# Shaping a nanobody against a bacterial universal stress protein

The starting design is a 114-residue nanobody that sits on a mostly helical face of a bacterial universal stress protein.

Target: MYHRILVAVENSEADRAILAHVARLAKLTGAELLLVHVADGWAARHFDELKLRESEEMKADRAYLEELRRDLTSQGFTVEARLALGDPATELIKAAADQHADLIAMSTHGHRFISDVLHGATADRVRHLVKIPVLLLRAQ

Starting nanobody: QVQLQESGGGLVQAGGSLRLSCAASGSTSNIFSMGWYRQAPGKQREFVAISRLISIDYAGSVKGRFTISRDNAKNTVYLQMNSLEPEDTAVYYCNVLHKGKEYWGQGTQVTVSA

Numbering runs sequentially along each chain, without an antibody scheme. All structures and outcomes are computational predictions, untested by experiment.

In CDR1, Asn30 hydrogen-bonds to the target's Asn11 and Ser12, while Phe32 lies against its Tyr64, Glu67, Leu68 and Asp71. The backbone of CDR2 residues Leu53, Ile54 and Ser55 hydrogen-bonds to target Asp71. From CDR3, Leu97 reaches target Glu67 and Lys99 reaches target Ala60.

## Trial 1

The variant Asn30Val, Phe32Thr, Leu53Phe shows a predicted gain in affinity and becomes the current lead. Val30 gives up hydrogen bonds but rests on target Ser12 and Glu13. Thr32 covers less surface but hydrogen-bonds to target Glu67. The larger Phe53 adds contact with target Asp15 and Leu19 and a backbone hydrogen bond to Arg16. Their separate contributions are unresolved.

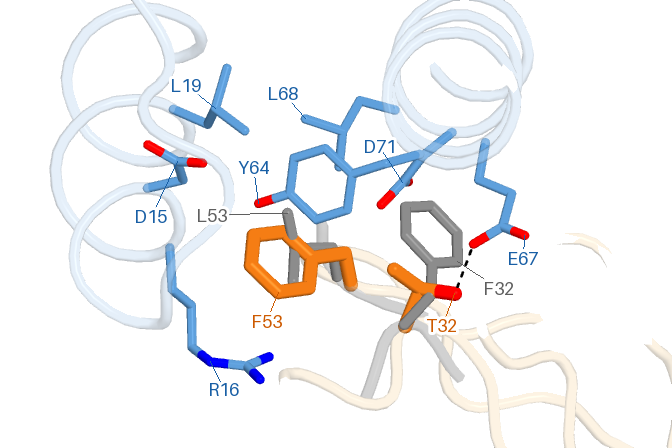
Leu53Phe and Phe32Thr near target Arg16, Leu19 and Glu67, with old side chains gray, new ones orange and target residues blue. Dashes in these pictures mark polar contacts in a single prediction; only those that persist from model to model count as bonds in the text.

## Trial 2

Following Thr32Ile and Ser55Pro, predicted binding is greatly reduced, and no reliable pose emerges. Both mutations remove hydroxyls that hydrogen-bonded to the target, at Glu67 and Asp71 respectively. Proline also constrains the backbone, so either change could be responsible.

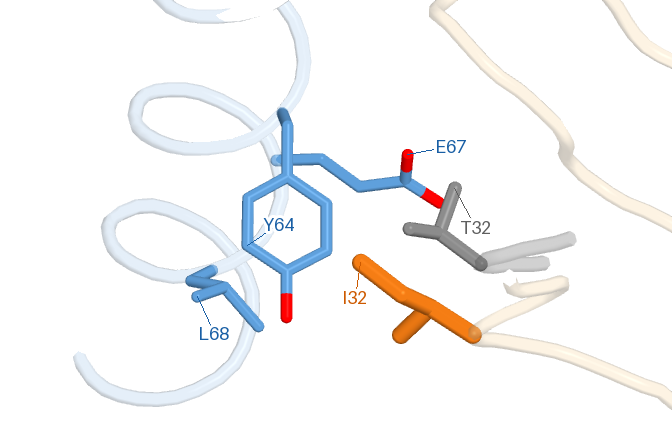
Thr32Ile beside target Tyr64, Glu67 and Leu68.

## Trial 3

Arg52Phe is predicted to bind far more loosely than the current lead. The ring still touches target Asp71, but the hydrogen bond to Ser74 disappears and the nanobody shifts. A positive, polar side chain probably suits this acidic neighbor better.

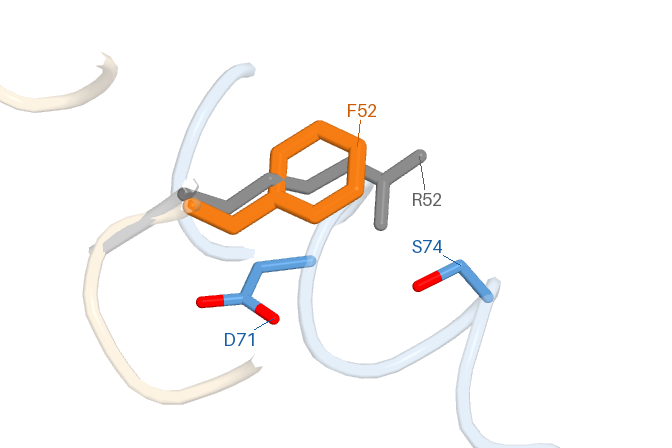
Arg52Phe beside target Asp71 and Ser74.

## Trial 4

The variant Arg52Gly, Gly100His suffers a large loss in predicted affinity and cannot be placed with confidence. Glycine removes the side chain that met target Asp71 and Ser74, while histidine adds bulk where the binder only grazed target Ala63 and Glu67.

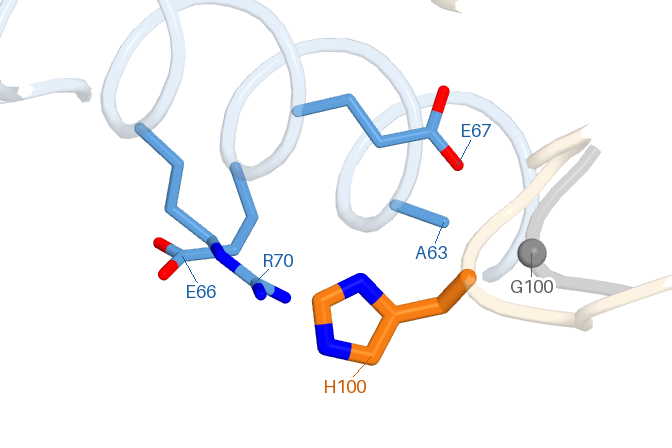
Gly100His near target Ala63, Glu66, Glu67 and Arg70.

## Trial 5

After Val30Tyr, modelled binding is reduced. Tyrosine leaves target Ser12 and Glu13 for Asn11 and Tyr64, and hydrogen-bonds to Asp61. The new bond apparently does not repay the loss of valine's compact fit.

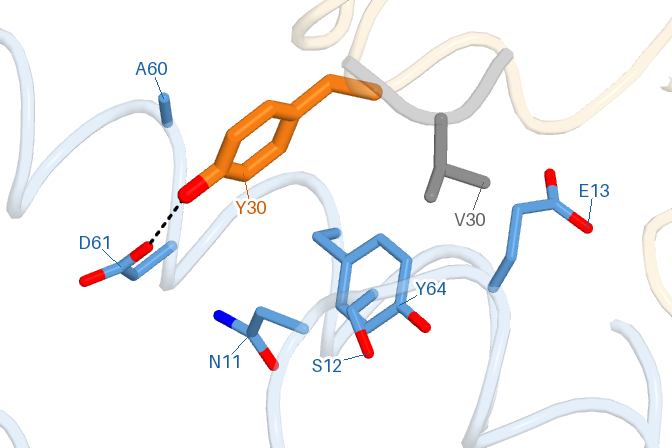
Val30Tyr among target Asn11, Ser12, Glu13, Asp61 and Tyr64.

## Trial 6

With Thr32Phe and Phe53His, the nanobody is expected to bind far more loosely, and its pose is uncertain. Residue 32 loses the hydroxyl that bonded to target Glu67. Histidine offers a smaller, more polar ring, plausibly a poor match for target Leu19 and Leu68.

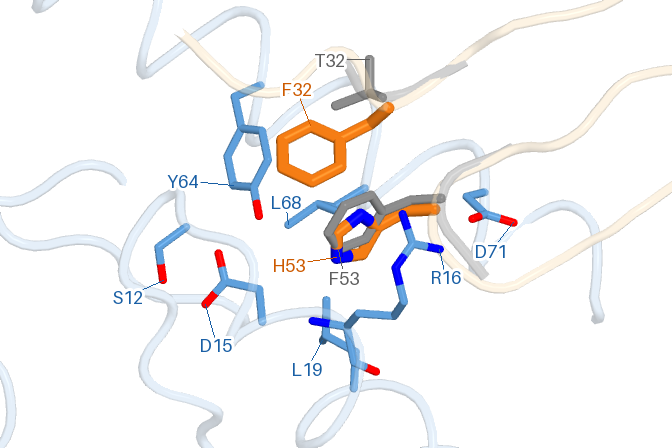
Phe53His and Thr32Phe near target Arg16, Leu19, Tyr64 and Leu68.

## Trial 7

The variant Thr28Ile, Leu97Arg gains predicted affinity and becomes the current lead. Arg97 keeps leucine's contact with target Glu67 and adds a salt bridge to it. Residue 28 makes no lasting target contact in either form, so charge pairing is the likelier explanation, although neither mutation is tested alone.

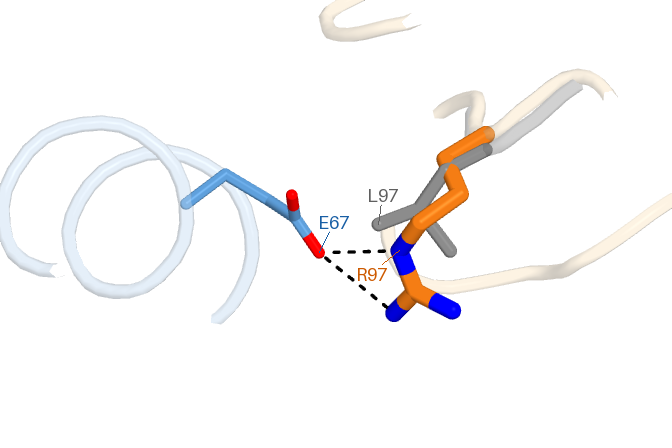
Leu97Arg beside target Glu67.

## Trial 8

Following Val30Pro, Arg97Asp and Lys99Ser, computed binding falls sharply. Asp97 replaces the salt bridge with a negative charge near target Glu67, which probably repels it. Pro30 leaves target Ser12 and Tyr64, and Ser99 leaves Ala60. The binder's Thr32 also loses its contacts, suggesting a wider disturbance.

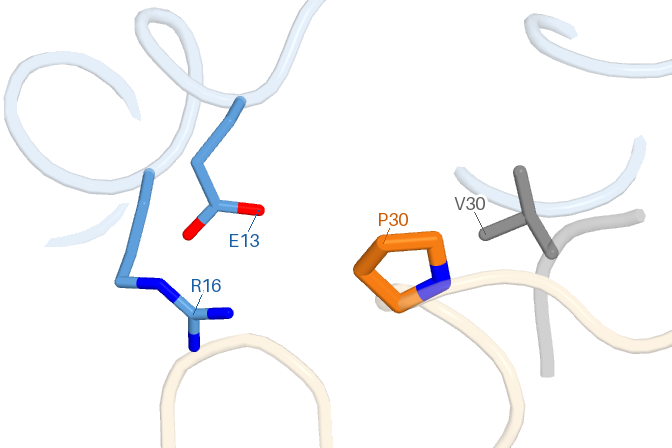
Val30Pro near target Glu13 and Arg16, with the old binder laid onto the new pose.

## Trial 9

Thr32Lys gives a much looser predicted binder than the current lead. Despite its positive charge, lysine loses contact with target Glu67 and retains only Tyr64. The binder's Val30 also leaves target Ser12 and Tyr64. The long side chain seems to fit poorly here.

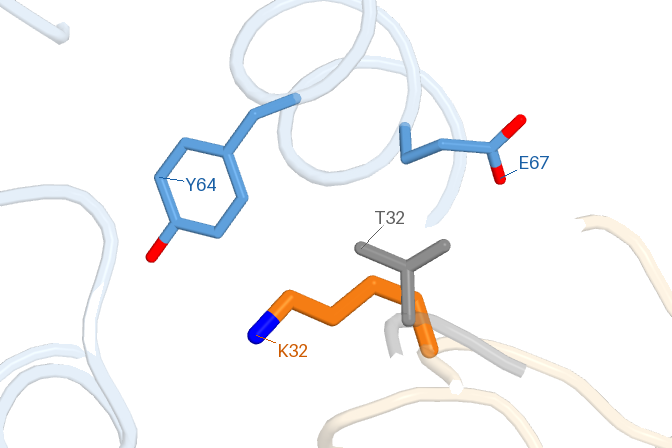
Thr32Lys beside target Tyr64 and Glu67.

## Trial 10

The variant Arg52Lys, Ser55Ala shows a loss in predicted affinity. Lys52 keeps the charge, touches target Asp71 and hydrogen-bonds to Ser74. Ala55 bonds to target Asp71 through its backbone but lacks serine's hydroxyl. That omission may matter, though such similar contacts leave the result largely unexplained.

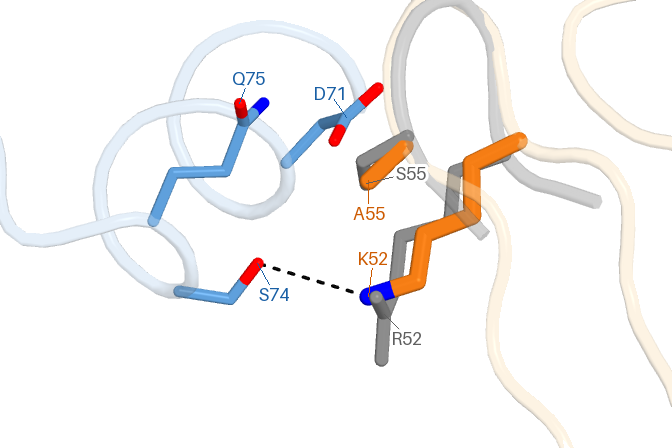
Arg52Lys and Ser55Ala beside target Asp71, Ser74 and Gln75.

## Trial 11

After Arg52Gly and Phe53Leu, predicted binding is much reduced. Gly52 scarcely reaches target Asp71. Leu53 loses target Asp15, Leu19 and the backbone hydrogen bond to Arg16. Both smaller residues probably leave the interface underfilled.

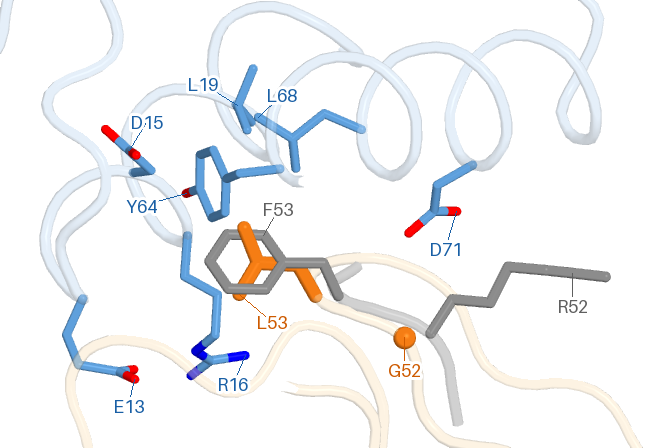
Phe53Leu and Arg52Gly near target Asp15, Arg16, Leu19 and Asp71.

## Trial 12

With Ile31Val, Thr32Met and Phe53Trp, the nanobody is predicted to bind far more loosely. Val31 loses a marginal contact with target Arg16, while Met32 adds Leu68. Trp53 gains target Glu13 and a hydrogen bond to Tyr64, but gives up Asp15, Leu19 and the backbone bond to Arg16. The bigger ring may not fit where phenylalanine does.

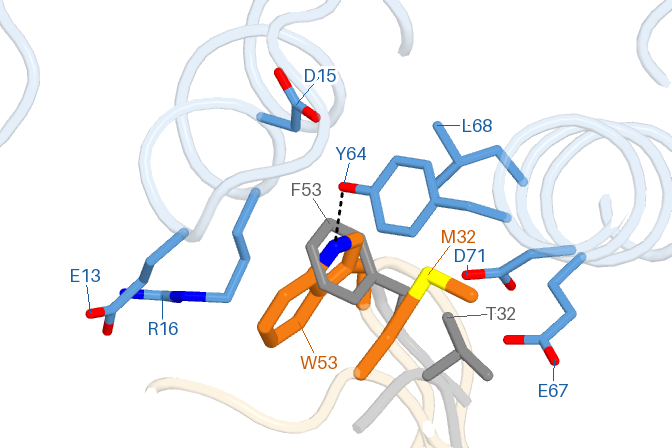
Phe53Trp and Thr32Met near target Glu13, Arg16, Tyr64 and Leu68.

## Trial 13

The variant Phe53Leu, Ser55Thr shows a large loss in computed affinity. Thr55 preserves the hydrogen bond to target Asp71 and the contact with Gln75. Leu53 again misses target Asp15 and Leu19, and here loses its backbone bond to Asp71, making it the likelier cause.

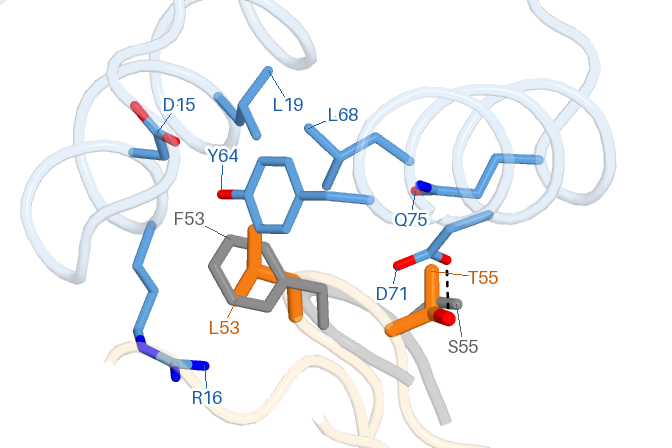
Phe53Leu and Ser55Thr near target Asp15, Leu19, Asp71 and Gln75.

## Trial 14

Following Thr32Ile and Ile54Ser, modelled binding drops steeply. Ile32 adds contact with target Leu68. Ser54 keeps its backbone bond to target Asp71 but no longer covers Arg16, Leu19 or Leu72, probably exposing a nonpolar patch. The binder's Arg97 also loses its salt bridge.

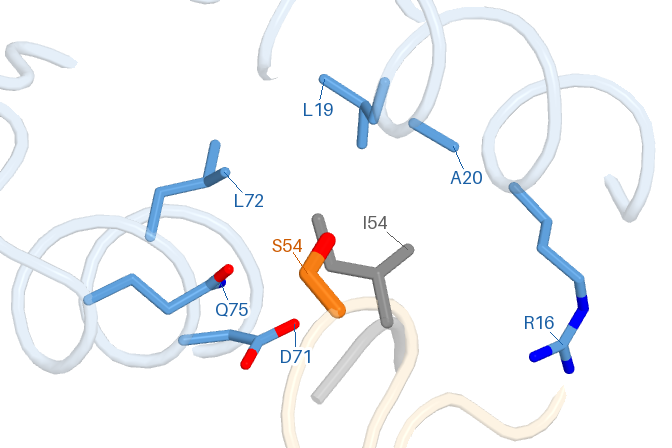
Ile54Ser near target Arg16, Leu19, Asp71 and Leu72.

## Trial 15

Ser33Phe is predicted to bind more tightly than the current lead and is carried forward. Serine made no stable contact, whereas the ring lies against target Glu67, Arg70 and Asp71, presumably on the carbon portions of their side chains. The binder's Ile31 and Arg52 regain hydrogen bonds to target Arg16 and Ser74 respectively, although Ile54 leaves target Leu72.

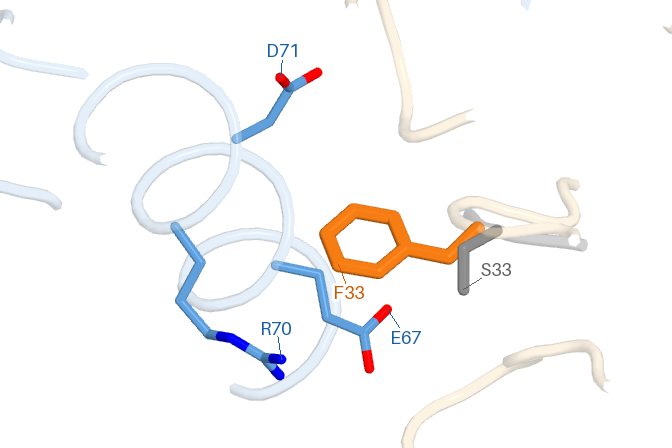
Ser33Phe beside target Glu67, Arg70 and Asp71.

## What this target wants from a binder

The best design carries Thr28Ile, Asn30Val, Phe32Thr, Ser33Phe, Leu53Phe and Leu97Arg. It is predicted to bind far better than the start, with a confidently modelled interface.

Final nanobody: QVQLQESGGGLVQAGGSLRLSCAASGSISVITFMGWYRQAPGKQREFVAISRFISIDYAGSVKGRFTISRDNAKNTVYLQMNSLEPEDTAVYYCNVRHKGKEYWGQGTQVTVSA

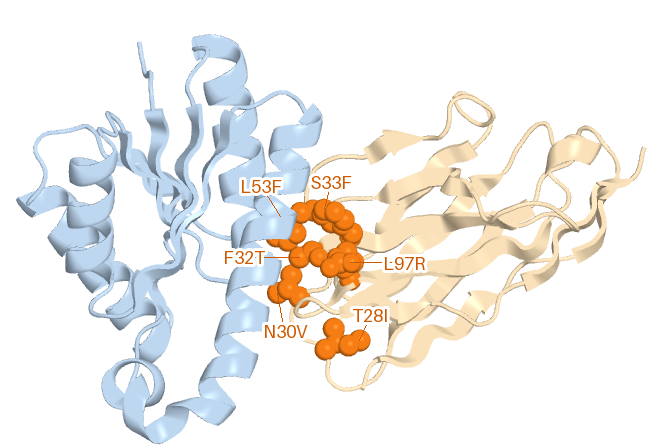
The final complex, with the target pale blue, the binder pale orange and side chains that differ from the start as orange spheres.

The predictions favor nonpolar side chains over the target's Arg16, Leu19 and Leu68, supplied by the binder's Phe53 and Ile54. Its Phe33 covers additional helix surface, while CDR1 does best with compact residues, valine at 30 and threonine at 32.

The target's acidic residues appear to want hydrogen-bond donors and positive charge. Its Glu67 pairs with the binder's Thr32 and Arg97, and its Asp71 with Arg52, Ser55 and the CDR2 backbone.

The clearest changes to avoid in the binder are tyrosine at 30, lysine at 32 and phenylalanine at 52, each unfavorable alone. With less certainty, because they come in combinations, the predictions also disfavor replacing Phe53, shrinking Arg52 or Ile54, placing proline at 30 or 55, and putting a negative charge at 97.